Researcher: The target is elongation factor 1-beta from Nitrososphaerota: MNILVARMKILPNGPGIKASTFEPLIIDILPDGAKIRQITEEPIAFGLFTVFADVEFEDKPGALDVVEEYVNKLEQVSELETIAVSNTSTGVGE

The starting binder is a nanobody: EVQLVESGGGVVQPGGSLRLSCVASRISVELDSMAWYRQTPGNQRDWLATIREGGSTTYADSVKGRFTVSRDNAKNTVYLQMNSLRPEDTALYYCRDINHKYWGQGTLVTVSS

The predicted pose of the binder on its target:
């Protein structure tokens, strides 16, 4: 199987919303076989953060669209942008 | 069948430490993302920490700096080291395999004087 990793840029809808806020929320909404590879934040100003989530999922038709739809539905998300997509080797872990 | 068995819970005074263990079968803690949660009566399970393939970790603010998640791949075991325990840490602690969406049965931690 082929595995994709999408790097998603998330703008939260308020201050204090950061990587640790999104980790459990994303865990609960990701489809089967998808997982977070990494989640980080960059402070902007005034307690606001940009959050970056690297999400791994199987390369199937429409898979990225499903992941984006699920994340974008979170009420804490103001804006979502997938900024990179890359392949990983099947069955070889990072 | 997949099993996650937590242990190491007990009664401890405030400021004390405990190490919880989660022994997994039929999945790989090395290859899966594994997480710890806790639950108090009448509340939903609260996420505490995640450890991922490759060793990266994320912590809830309420436990960052006090709790450390780690694993021993040879023993297929995930650990939660809990330091500087407080009465509000009293809860049933669960291990979760995120990739396969399995939960353990829980181990009780009571922090009281």

Where do they meet?

Modeller: The site spans a helical face of the target, including Glu23, Ile27 and Asp28, and a strand from Lys35 to Ile39. Numbering is sequential along each chain, rather than by antibody convention. All structures and binding effects here are inferred by computation, not observed. Each step is compared with the working design, the best so far.

Researcher: What does S33I/R52V do to binding?

Modeller: It is predicted to impair binding. In the binder, CDR1 Ser33 grazes target Ile36, while CDR2 Arg52 rests against Ile36 and forms a salt bridge with target Glu23. The variant has no reliable pose. Valine cannot pair with Glu23, a plausible cost, though either substitution could be responsible.

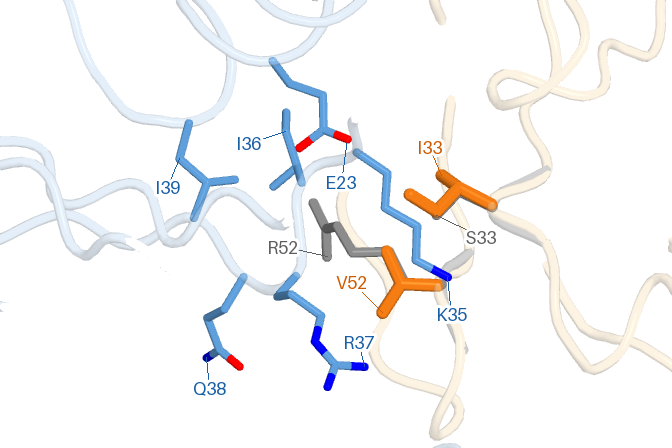
S33I/R52V is overlaid on the earlier pose, with old side chains gray, new ones orange, and target residues, including Glu23 and Ile36, blue. These views use one predicted model apiece and draw its polar contacts as dashes; some don't hold up in repeat predictions, and the text doesn't count them.

Researcher: How does S33N/N99D alter recognition?

Modeller: Predicted recognition improves greatly, and both substitutions enter the working design. Binder Ser33 and CDR3 Asn99 only brush the strand, whereas Asn33 hydrogen-bonds to the backbone of target Ile36 and Asp99 forms a salt bridge with target Lys35. Either could drive the gain. Elsewhere, binder Ser56 gains a hydrogen bond to target Gln38, and binder Lys101 loses one to target Leu30.

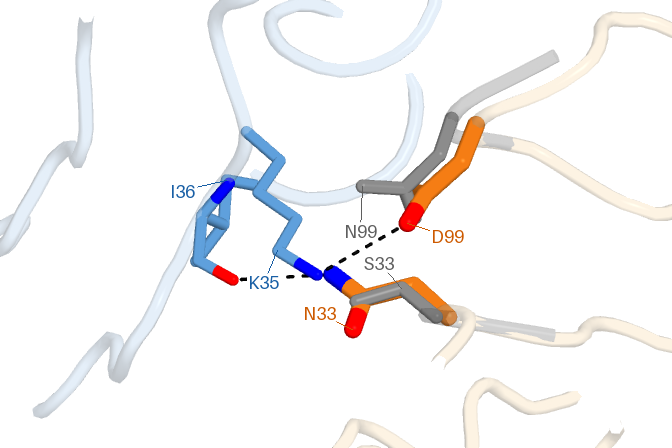
S33N/N99D is shown with target Lys35 and Ile36.

Researcher: Is T50N/T58S/Y59L an upgrade or a downgrade?

Modeller: A large predicted downgrade. The binder's CDR2 Thr50 and Thr58 both press against and hydrogen-bond to target Glu23, while binder Tyr59 skims target Ser20. The variant cannot be placed confidently. Disturbing the hydroxyls around that carboxylate may be the cause.

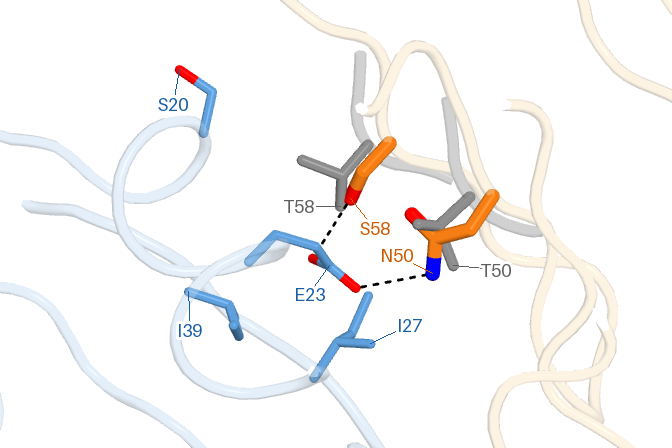
T50N and T58S appear with target Ser20, Glu23, Ile27 and Ile39.

Researcher: Does Y59L/R96T/I98V gain affinity?

Modeller: No, computed affinity falls sharply, and no dependable pose emerges. In the binder's CDR3, Arg96 pairs with target Asp28 and Ile98 lies against target Ile27. Threonine lacks arginine's charge and reach, which may matter, but its effect cannot be separated from the other substitutions.

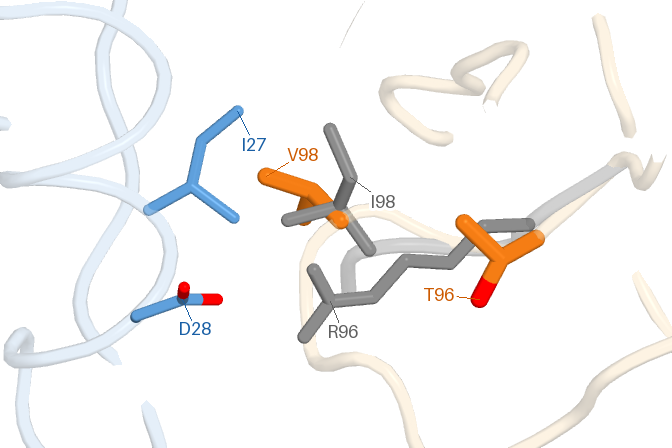
R96T and I98V are laid onto the earlier pose beside target Ile27 and Asp28.

Researcher: How should N33E/T50K rank against the working design?

Modeller: Far below it in predicted binding, with no trustworthy pose. Glutamate cannot donate a hydrogen bond to the target's Ile36 backbone as binder Asn33 can. Lysine might seem to suit target Glu23, but may be too long for the space binder Thr50 occupies.

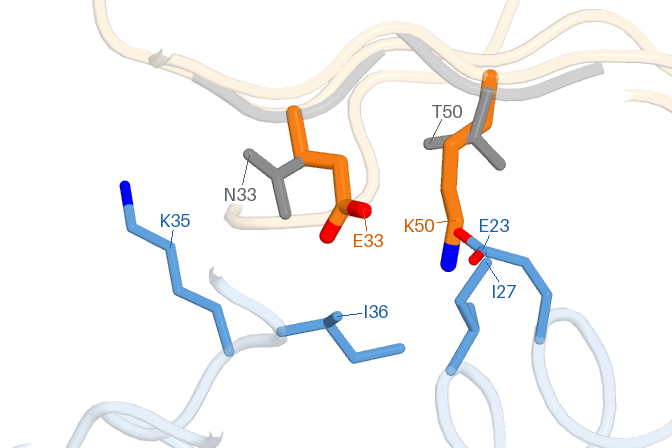
N33E/T50K is overlaid on the earlier pose near target Glu23 and Ile36.

Researcher: Is I98T enhancing, neutral or detrimental?

Modeller: Enhancing, by prediction, so it is kept. Threonine contacts target Ile27 as isoleucine does, retaining a branched shape while being smaller and more polar. Binder Asn33 and Asp99 now nestle against target Lys35, and Asp99 gains a backbone-to-backbone hydrogen bond with target Gly33. The loop may settle better, although binder Ser56 and Asp61 lose hydrogen bonds and Lys101 loses its salt bridge to target Asp32.

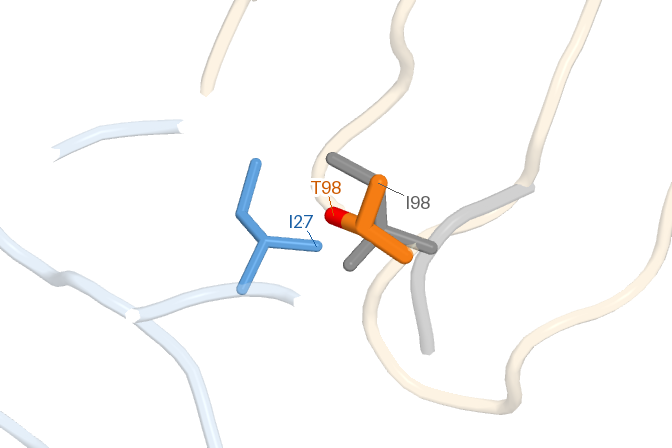
I98T is shown with target Ile27.

Researcher: Explain what T50N/R96K does to binding.

Modeller: It severely impairs modelled binding. Binder Asn50 preserves threonine's contacts with target Glu23, but Lys96 hardly reaches target Asp28, and the salt bridge disappears. The backbone bond to target Gly33 goes too. This suggests that positive charge alone cannot replace arginine, though T50N may contribute.

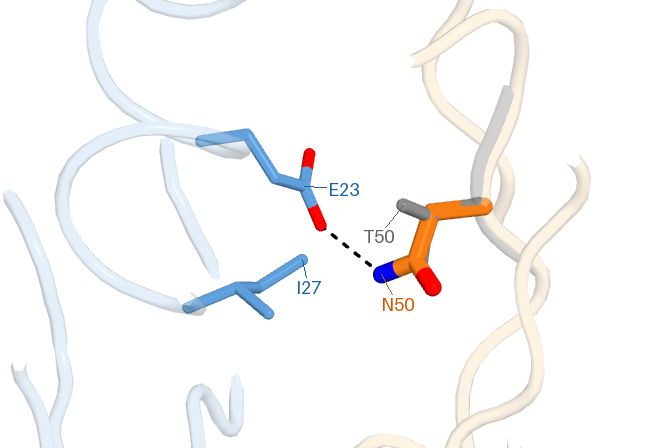
T50N appears beside target Glu23 and Ile27.

Researcher: How does S56G affect recognition?

Modeller: Predicted recognition is about the same, so the working design keeps serine. This CDR2 residue only grazes target Arg37, and glycine makes no lasting contact, so there seems little to lose.

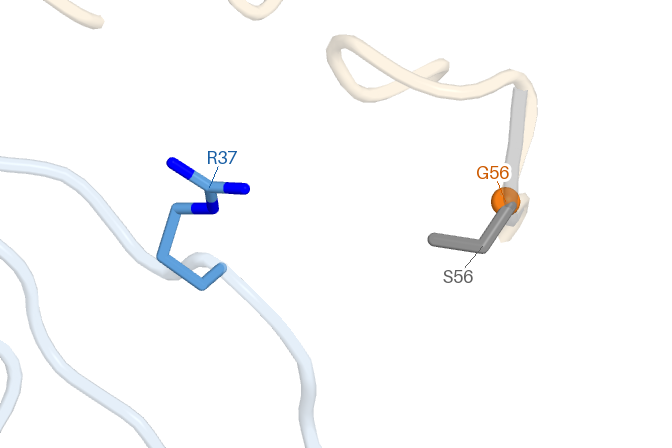
S56G is shown with target Arg37.

Researcher: Is L31N/R52Y an upgrade or a downgrade?

Modeller: A predicted upgrade, and both are carried forward. Binder position 31, in CDR1, keeps its backbone hydrogen bond to target Lys35. Binder Tyr52 trades arginine's salt bridge for a hydrogen bond to target Glu23, and lies against Glu23, Ile36 and Gln38. A ring tipped with a hydroxyl may suit this partly polar surface, although some neighbouring packing is lost and neither substitution is tested alone.

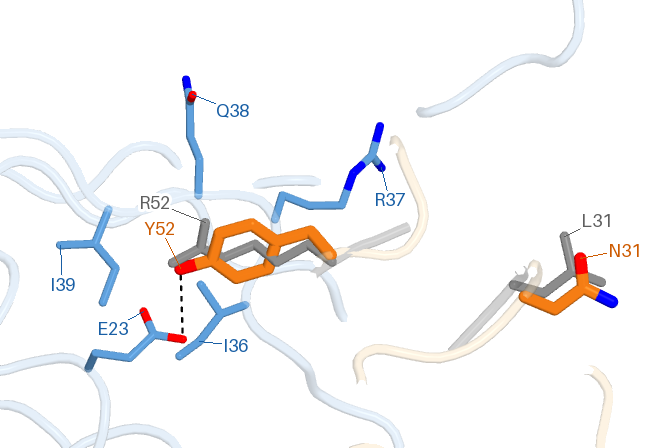
L31N/R52Y appears with target Glu23 and Ile36 through Ile39.

Researcher: Does Y52I/D99W increase affinity?

Modeller: No, expected affinity drops steeply, and the pose is uncertain. Isoleucine lacks the hydroxyl that binder Tyr52 offers target Glu23, and tryptophan lacks the charge that binder Asp99 offers target Lys35. Hydrophobic bulk apparently does not compensate.

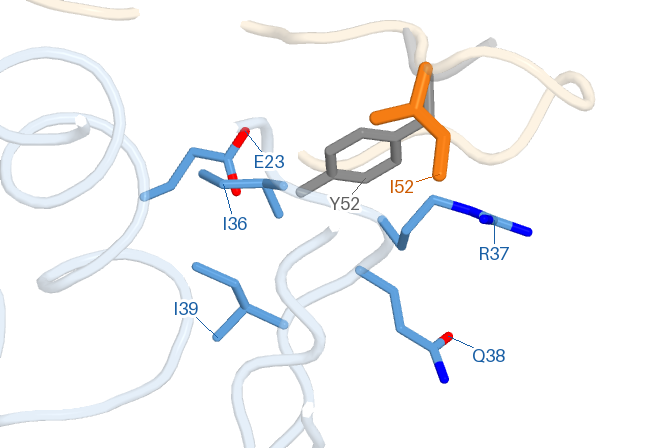
Y52I is laid onto the earlier pose near target Glu23, Ile36 and Gln38.

Researcher: Where does T50Y/Y52M rank against the working design?

Modeller: Far below it in the predictions, without a credible pose. Binder Thr50 and Tyr52 both hydrogen-bond to target Glu23. A ring at position 50 may crowd that spot, while methionine offers no equivalent donor.

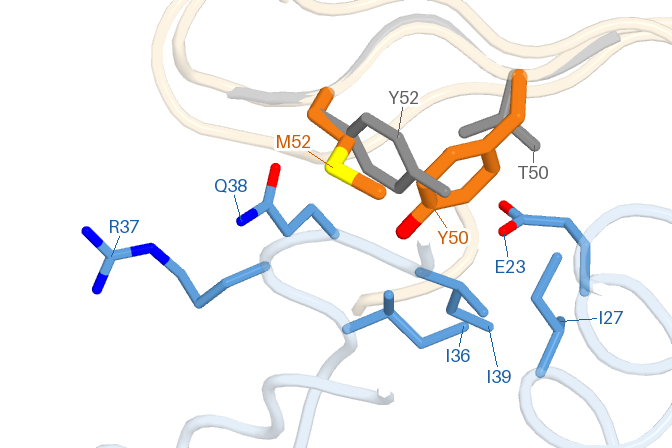
T50Y/Y52M is overlaid on the earlier pose beside target Glu23, Ile27 and Ile36.

Researcher: How would you classify the effect of E53D on affinity?

Modeller: Neutral, as computed, so it is not adopted here. Either acid at this CDR2 position forms a salt bridge with target Lys35. The shorter aspartate avoids the like charge of nearby target Glu56, without evident benefit.

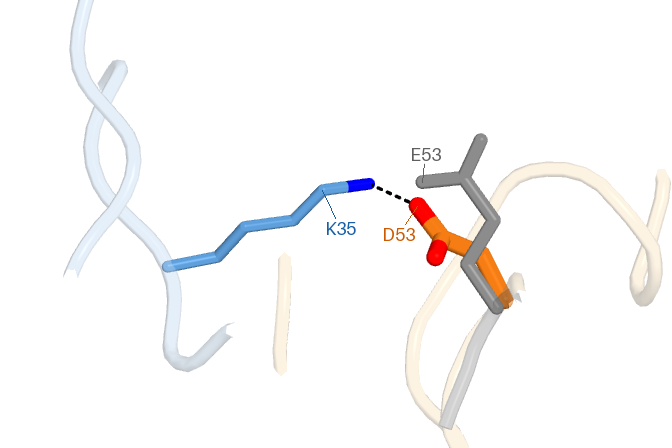
E53D is shown with target Lys35.

Researcher: What does N33V/T50N do to binding?

Modeller: It is predicted to weaken binding greatly, leaving no reliable placement. Valine's side chain cannot reproduce binder Asn33's hydrogen bond to target Ile36. Binder Asn50 can bond to target Glu23, as seen earlier, but every variant carrying it so far fares badly, so both remain suspects.

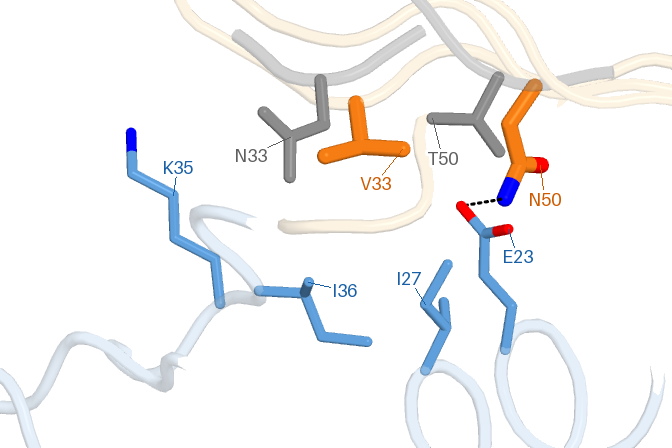
N33V/T50N appears with target Glu23, Ile27, Lys35 and Ile36.

Researcher: How does Y52I/D99E change recognition?

Modeller: Modelled recognition becomes much worse, and the pose is unresolved. Isoleucine again removes the binder hydroxyl facing target Glu23. Glutamate retains the charge facing target Lys35, which points toward the lost tyrosine, though the longer acid could also fit poorly.

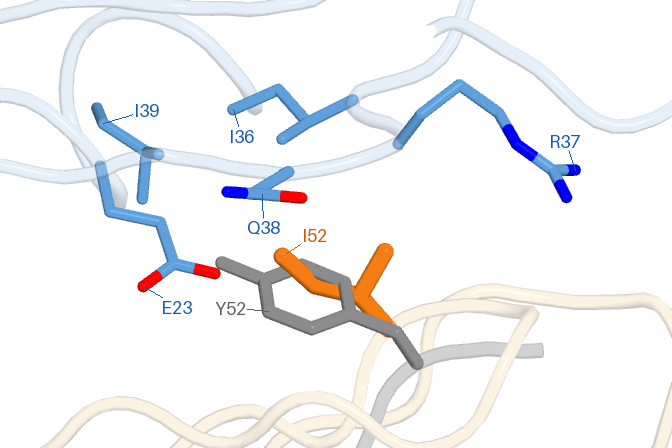
Y52I is shown with target Glu23 and Ile36 through Ile39.

Researcher: Is E53D/G54S/H100R an upgrade or a downgrade?

Modeller: An upgrade in predicted binding, and all three are kept. Binder Asp53 maintains the salt bridge to target Lys35, while positions 54 in CDR2 and 100 in CDR3 make no persistent target contact before or after. E53D alone is neutral, implicating the others or the combination, but the contacts do not explain the gain.

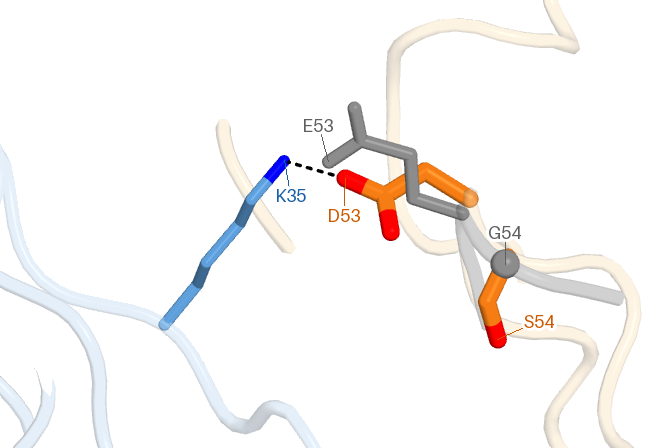
E53D and G54S appear with target Lys35.

Researcher: Does N33Q/D53E gain affinity?

Modeller: No, predicted affinity is far lower, with no convincing pose. Both acids at binder position 53 pair with target Lys35 and perform alike in an earlier step, so suspicion falls on binder Gln33. Its extra methylene may push the amide out of register with the target's Ile36 backbone.

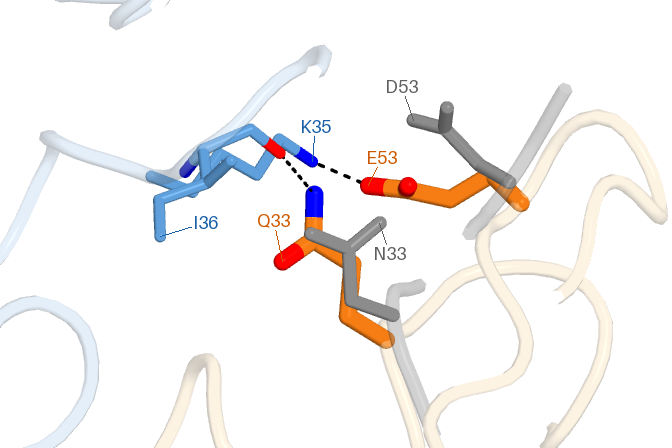
N33Q/D53E is shown with target Lys35 and Ile36.

Researcher: Which design is best overall?

Modeller: The one carrying L31N/S33N/R52Y/E53D/G54S/I98T/N99D/H100R, which has a confidently modelled interface and is predicted to bind far better than the start: EVQLVESGGGVVQPGGSLRLSCVASRISVENDNMAWYRQTPGNQRDWLATIYDSGSTTYADSVKGRFTVSRDNAKNTVYLQMNSLRPEDTALYYCRDTDRKYWGQGTLVTVSS

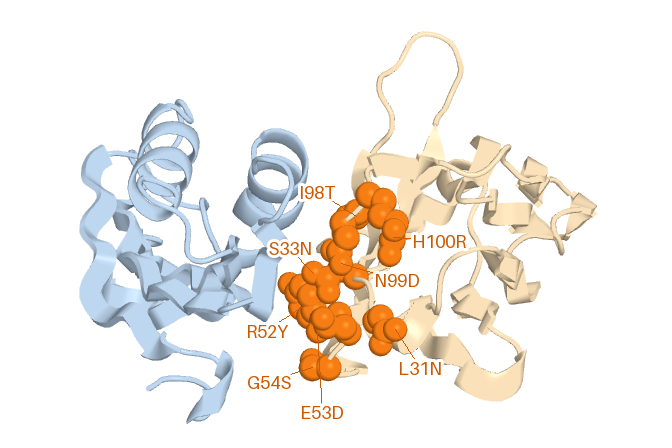
The final complex shows the target in pale blue, the binder in pale orange, and side chains differing from the start as orange spheres.

Researcher: What does this target want from a binder?

Modeller: The predictions favor well-placed polar groups. On the helix, target Glu23 takes hydrogen bonds from binder Thr50 and Tyr52, with Thr58 alongside; target Asp28 pairs with binder Arg96; and target Ile27 accommodates the small, branched Thr98. On the strand, the target's Ile36 backbone suits the short amide of binder Asn33, and target Lys35 suits acids at binder positions 53 and 99. The binder's framework adds Trp47 against the helix and Asp61 opposite target Lys18, though neither is varied.

The predictions discourage aliphatic residues or methionine at binder position 52, hydrophobic or longer side chains at 33, and replacing Thr50, Arg96 or Asp99, even conservatively. Those warnings come from combined substitutions, so each position's share remains an inference.